# Designing a minibinder against a Clostridium DUF2004 protein

The target was a DUF2004 domain-containing protein from Clostridium.

Target sequence: MNKQYIVNFLSKNDLSDIAEIQYKKGTIALKFKYYYDDAEIEAAKTYADDEGNFKEEKDDWYEEFFLPYLSDISADNVEDIMEECAEKMEIEYEFIGCDISEDAYEFNEFAVVFYGKESDIDTDDILLELDF

Starting binder: QAWPASPEDVLRLLPRATGSRWGAMSPHEVLRELRRLRRNGEIEEVSAEEARELFRLIRALAR

This is the structural model for those sequences.
Amino acid sequence: MNKQYIVNFLSKNDLSDIAEIQYKKGTIALKFKYYYDDAEIEAAKTYADDEGNFKEEKDDWYEEFFLPYLSDISADNVEDIMEECAEKMEIEYEFIGCDISEDAYEFNEFAVVFYGKESDIDTDDILLELDF
Amino acid sequence: QAWPASPEDVLRLLPRATGSRWGAMSPHEVLRELRRLRRNGEIEEVSAEEARELFRLIRALAR
Repeated sequence: MNKQYIVNFLSKNDLSDIAEIQYKKGTIALKFKYYYDDAEIEAAKTYADDEGNFKEEKDDWYEEFFLPYLSDISADNVEDIMEECAEKMEIEYEFIGCDISEDAYEFNEFAVVFYGKESDIDTDDILLELDF
Repeated sequence: QAWPASPEDVLRLLPRATGSRWGAMSPHEVLRELRRLRRNGEIEEVSAEEARELFRLIRALAR
């Protein structure tokens, strides 16, 4: 696996602050940030306004509508980027994302593990073992 | 000047992502394509009001 190729691929696809993290031997584990653009933020606000009904109690707008929708936008985009990278490298991947909050939603953070198709990696372990 | 001033003009750029099926894209797919076009310099940043109008139009077309 070519780590520099993967890092450059993610960078060219608008992922930021890419850094290596430690995981299992024979894997490449990276953490990175996805910064939302203004259109994505405005779409999530519009979704929350339209689905959340402004007459609800104060916290429903953010927690039930805005933040989940915004988080899904980044997760969908990250999944597409990882899938394309993994196809070009002929490797496998798994990724996880952090939570965002009403006080901090300018970006979401993710970690990804790339591993060979012959690897004996338990993907459930990845979700439990990554510390980023 | 690379970019259309209206949501309708933005939607004219989207066939590359879905072929010729404008109404077949999900709102997330449209937002992803808009991000790609902005990153490539093919469109400019839109105002909050324009983005809101565009998003509602996309959702109406996708139903």

Every structure and binding outcome described here was predicted by computer, not measured.

## 1. H28->Y and S47->T

In the starting binder, the first template, H28 of helix 2 lay against target Y69, D72 and I73 and hydrogen-bonded to D76. Loop residue S47 had no stable target contact.

The design came out far behind in the prediction. It could not be placed reliably on the target, and neither mutation could be blamed alone.

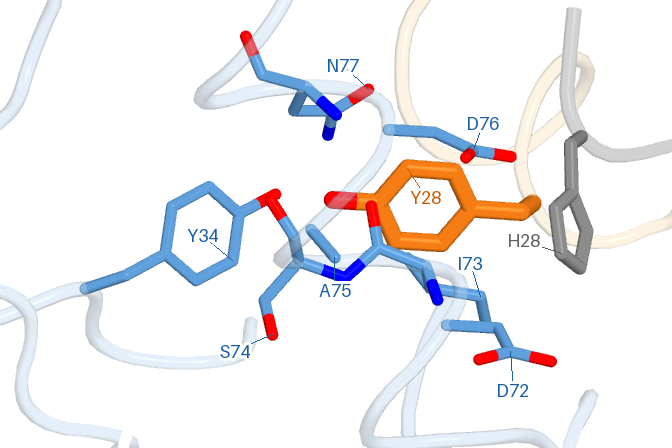
H28->Y overlaid on the template's pose near target D72, I73 and D76, with the old side chain gray, the new one orange and target residues blue. Each close-up shows one of several predicted models, with close polar atoms joined by dashes; the text follows the consensus of the predictions, so the two can differ.

## 2. W3->P and L31->A

Binder L31, in helix 2, rested on target A43 and I73, while loop residue W3 made no lasting contact.

These mutations were expected to enhance affinity, and both entered the template. P3 stayed free, and A31 touched target E40. Binder P27 now reached target A43 and T46, and the backbone of binder H28 bonded to target Y69, although its hydrogen bond to target D76 was lost. The smaller alanine may have let helix 2 settle differently, but it was not tested alone.

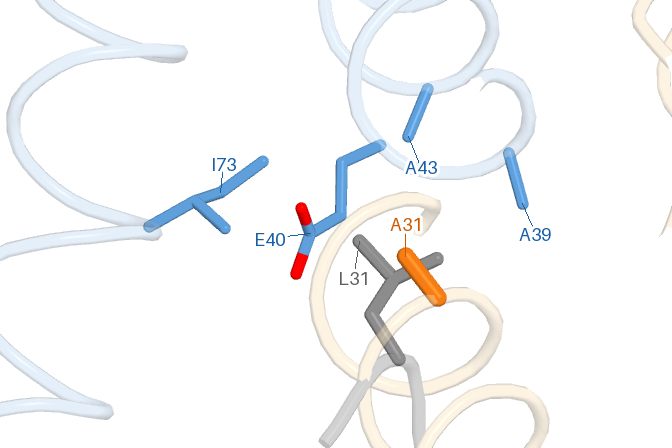
L31->A with target A39, E40, A43 and I73.

## 3. P27->M and R35->Y

Both positions lay in helix 2. P27 touched target A43 and T46; R35 formed salt bridges with target D14, D37 and E40 and a hydrogen bond to Y34.

The prediction put this design far behind, with no dependable binding arrangement. Tyrosine could not replace arginine's charge, and methionine may have crowded the target helix.

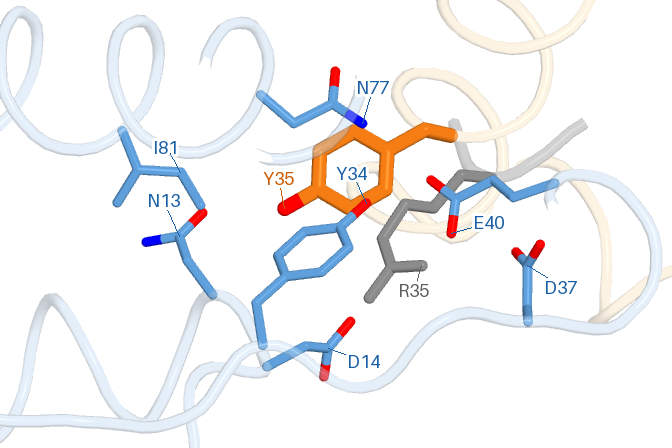
R35->Y among target D14, Y34, D37 and E40.

## 4. R35->K and R38->M

Binder R35 held the target's acidic cluster of D14, D37 and E40, and binder R38, a helical turn away, also paired with target D14.

A large reduction in affinity was expected. No clear binding position emerged. Lysine kept the charge but lacked arginine's broad hydrogen-bonding group, and methionine removed a charge; either could have mattered.

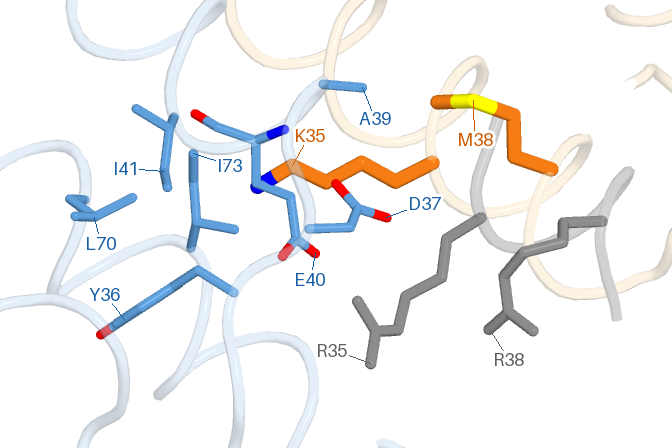
R35->K and R38->M overlaid on the template's pose near target Y36, D37 and E40.

## 5. F55->W and R59->V

In binder helix 3, F55 lay against target E42 and A43, and R59 formed a salt bridge with target D50.

This pair fell far behind in the prediction, and its placement was uncertain. Tryptophan may have been too bulky, while valine could not preserve the salt bridge.

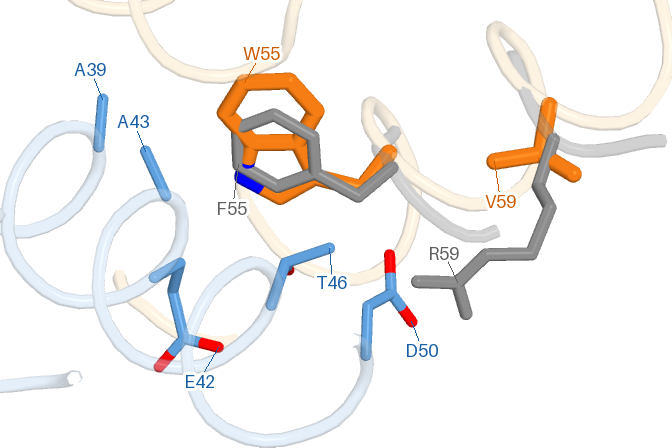
F55->W and R59->V with target E42, A43, T46 and D50.

## 6. A51->T and F55->P

A51, also in helix 3, sat against target A39 and E42, beside the contact of binder F55 with target E42 and A43.

The mutations were expected to reduce affinity sharply. The complex could not be modelled with confidence. Proline within a helix breaks backbone hydrogen bonding, a plausible cause, though the branched threonine may have contributed.

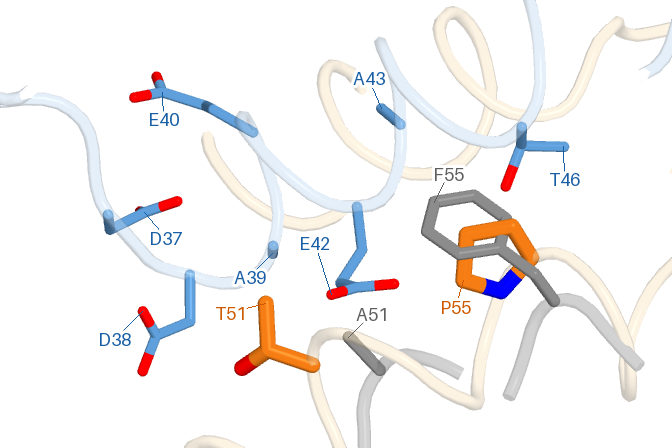
A51->T and F55->P overlaid on the template's pose near target A39, E42 and A43.

## 7. P27->R and H28->R

Binder P27 touched target A43 and T46, and its neighbour H28 lay against target Y69, I73 and D76.

The design landed far behind in the prediction, without a reliable docking position. Although the target was acidic, this patch was partly nonpolar and perhaps ill suited to long, charged side chains.

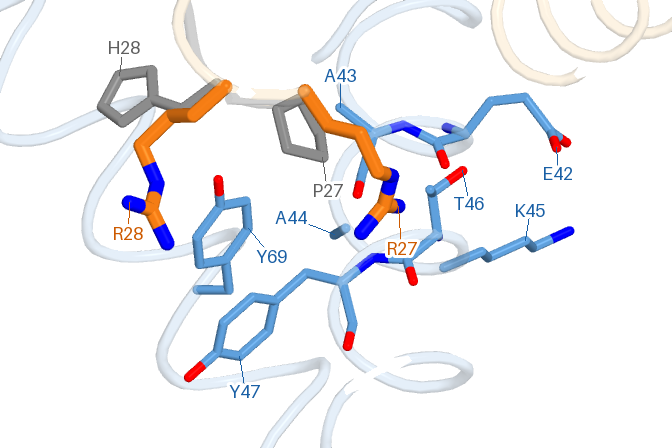
P27->R and H28->R overlaid on the template's pose near target A43, T46 and Y69.

## 8. P4->A and H28->Y

Loop residue P4 had no persistent target contact. H28 lay against target Y69, I73 and D76, with its backbone bonded to Y69.

This design came out ahead in the prediction and became the template. A4 remained free. Y28 kept the backbone bond, touched target Y69, D72 and I73, and hydrogen-bonded to D76 and the D72 backbone. Binder R32 gained a hydrogen bond to target N77, and binder R38 a salt bridge to target D37.

Tyrosine's longer reach probably helped. The same mutation had fared badly in design 1, so its value may have depended on the accompanying mutations, perhaps L31->A.

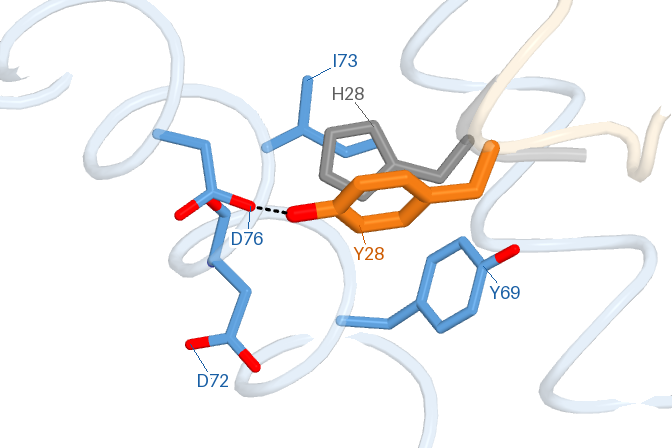
H28->Y with target Y69, D72, I73 and D76.

## 9. R16->E, E33->M and S47->T

Neither binder R16, in a loop, nor E33, in helix 2, engaged the target consistently. S47 only grazed target D38.

Predicted affinity was essentially unchanged, and the template stayed. E16 and M33 found no partners, and T47 remained marginal, suggesting tolerance outside the main interface.

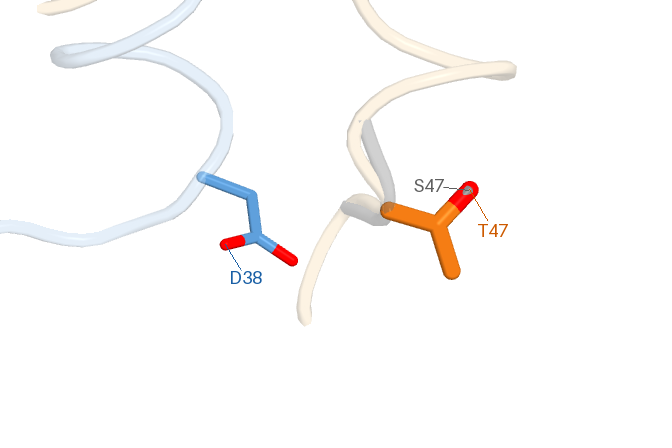
S47->T beside target D38.

## 10. S47->T and I58->V

S47, at the fringe near target D38, was mutated along with I58, a helix 3 residue with no regular target partner.

The design came out level in the prediction and was not kept. T47 still skimmed target D38, and V58 stayed off the interface. Binder A31 gained a contact with target A39, to no evident benefit.

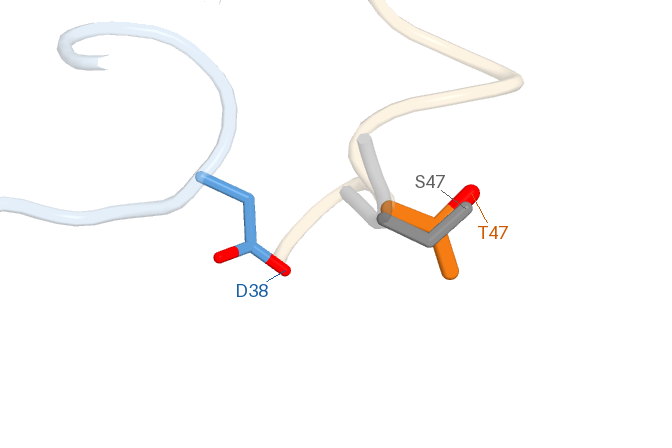
S47->T next to target D38.

## 11. E42->R and E44->V

The binder's own E42 and E44 were loop residues without sustained target contacts.

Affinity was expected to stay about the same, so the template was retained. Neither replacement engaged the target, suggesting that a more positive overall charge offered little without a nearby partner.

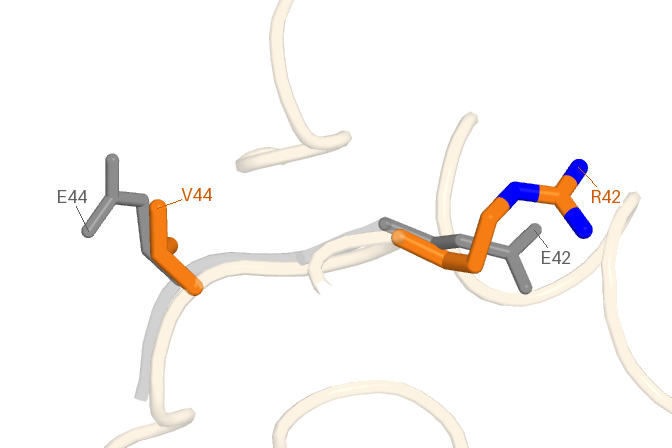
E42->R and E44->V, with no target residue close enough to draw.

## 12. Q1->S, S20->P and A60->E

Binder Q1 and S20 lay in loops and A60 in helix 3, all without stable target contacts.

Together the mutations were expected to enhance affinity, and all three joined the template. The new residues also stayed off the interface, so contacts did not explain the gain. Proline may have stiffened its loop, but its effect was not isolated.

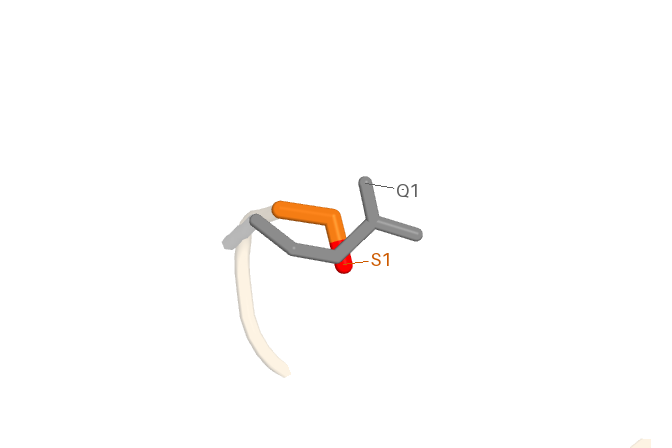
Q1->S, with no target residue near enough to show.

## 13. R35->A and R38->K

R35 bridged to target D14, D37 and E40 and hydrogen-bonded to Y34 and the Y35 backbone. R38 paired with target D14 and D37.

The design came out behind in the prediction. A35 and K38 only brushed the acidic cluster. Binder R39 gained contacts with target D14 and I81, apparently too little to offset the missing salt bridges.

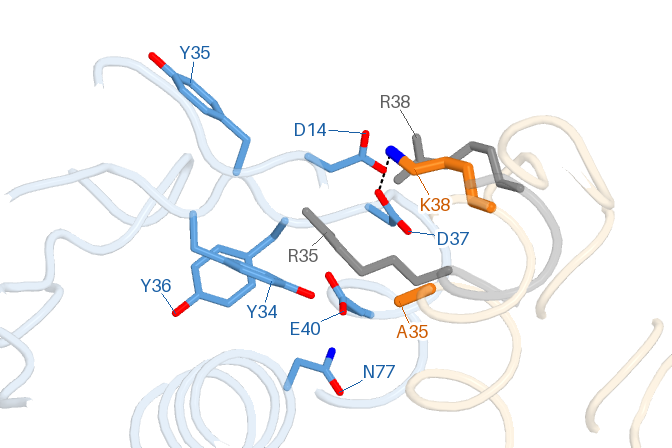
R35->A and R38->K with target D14, Y34, D37 and E40.

## 14. R16->E and I58->V

Neither loop residue R16 nor helix 3 residue I58 had a lasting hold on the target.

This combination was expected to reduce affinity, although each mutation had appeared in a neutral design. The replacements made no target contacts, but binder R59 lost its salt bridge to target D50. The effect was presumably indirect, perhaps a shift in helix 3.

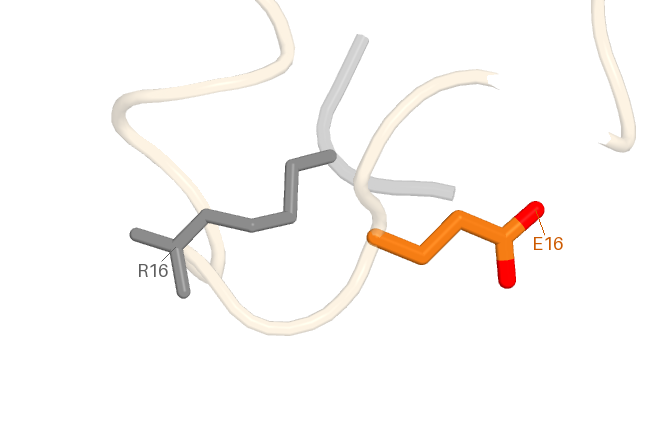
R16->E, with no target residue within drawing range.

## 15. R32->L, R35->K and E45->Y

R32, in helix 2, touched target D76, hydrogen-bonded to N77 and formed a salt bridge with D80. Binder R35 occupied the acidic cluster, and loop residue E45 sat near the like charge of target D38.

The prediction placed this design far behind. L32 barely reached target I73 and N77. K35 kept the salt bridge to target E40, but both it and binder R38 lacked those to target D14 and D37. Y45 hydrogen-bonded to target D38, yet the lost charge pairs probably outweighed any benefit.

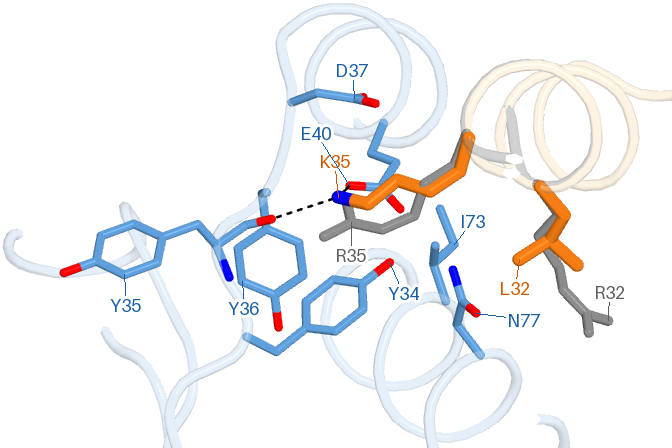
R32->L and R35->K with target Y34, E40, I73 and N77.

## 16. R35->V, A51->S and F55->I

R35 supplied salt bridges to the acidic cluster. On helix 3, A51 touched target A39 and E42, and F55 touched target E42 and A43.

Lower affinity was expected of this design. V35 lay against target D37 and E40 but could not pair with their charges. S51 and I55 preserved the old contacts, with I55 adding target T46, so losing arginine seemed the likeliest cause.

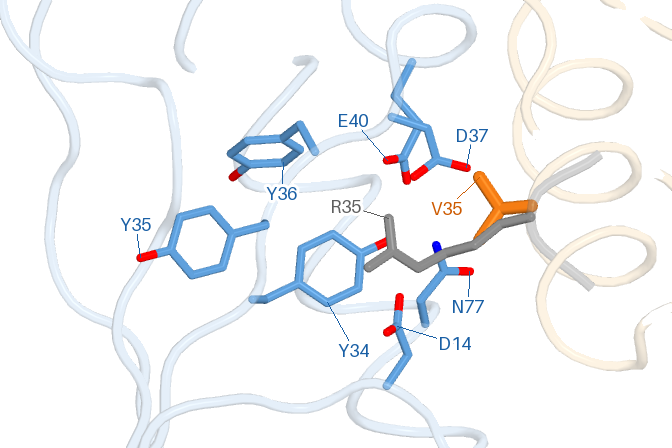
R35->V among target D14, Y34, D37 and E40.

## 17. A31->Q, R35->L and R52->E

Binder A31 touched target E40, which was also a partner of binder R35. R52, in helix 3, formed a salt bridge with target E42.

The design came out far behind in the prediction, with no trustworthy placement. Leucine removed a positive charge, glutamate probably repelled target E42, and glutamine may have crowded the space around position 31.

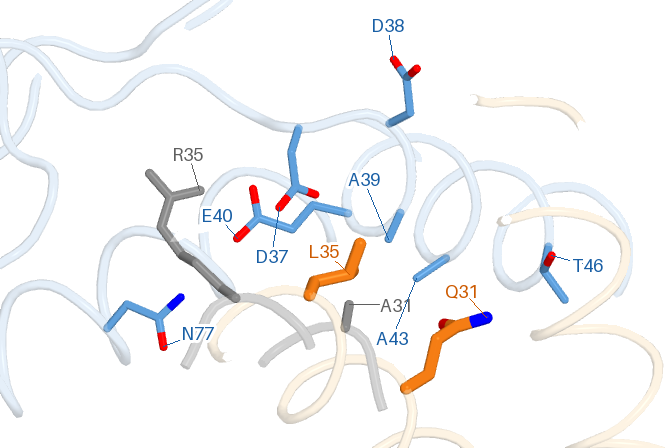
A31->Q and R35->L overlaid on the template's pose near target D37, E40 and A43.

## The final design and what the target favored

Design 12 was the best overall and came out far ahead of the start in the prediction, with a confidently modelled interface. It carried Q1->S, W3->P, P4->A, S20->P, H28->Y, L31->A and A60->E.

Final binder: SAPAASPEDVLRLLPRATGPRWGAMSPYEVARELRRLRRNGEIEEVSAEEARELFRLIRELAR

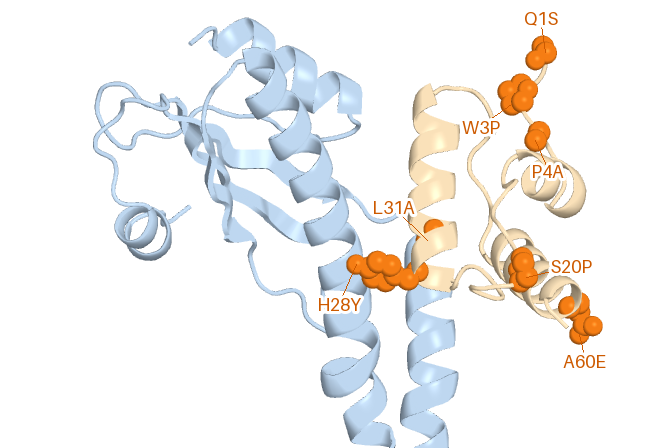
The final complex, with the target pale blue, the binder pale orange and side chains that differ from the start as orange spheres.

The predictions favored arginines on binder helix 2 facing target acids: R35 at D14, D37 and E40, R38 at D14 and D37, and R32 at D80. Every design that replaced R35 fell behind, even with lysine, though each also carried other mutations. Earlier in that helix, they favored compact P27 against target A43 and T46, small A31 against target E40 and, in that setting, aromatic, hydrogen-bonding Y28 against target Y69, D72, I73 and D76.

On helix 3, the favored binder kept small A51 and hydrophobic F55 over target A39, E42 and A43, with positive R52 and R59 paired to target E42 and D50, respectively. The predictions argued against designs that removed interface arginines, put arginines at binder positions 27 and 28, or placed tryptophan or proline at 55, although all of these were tested only in combination.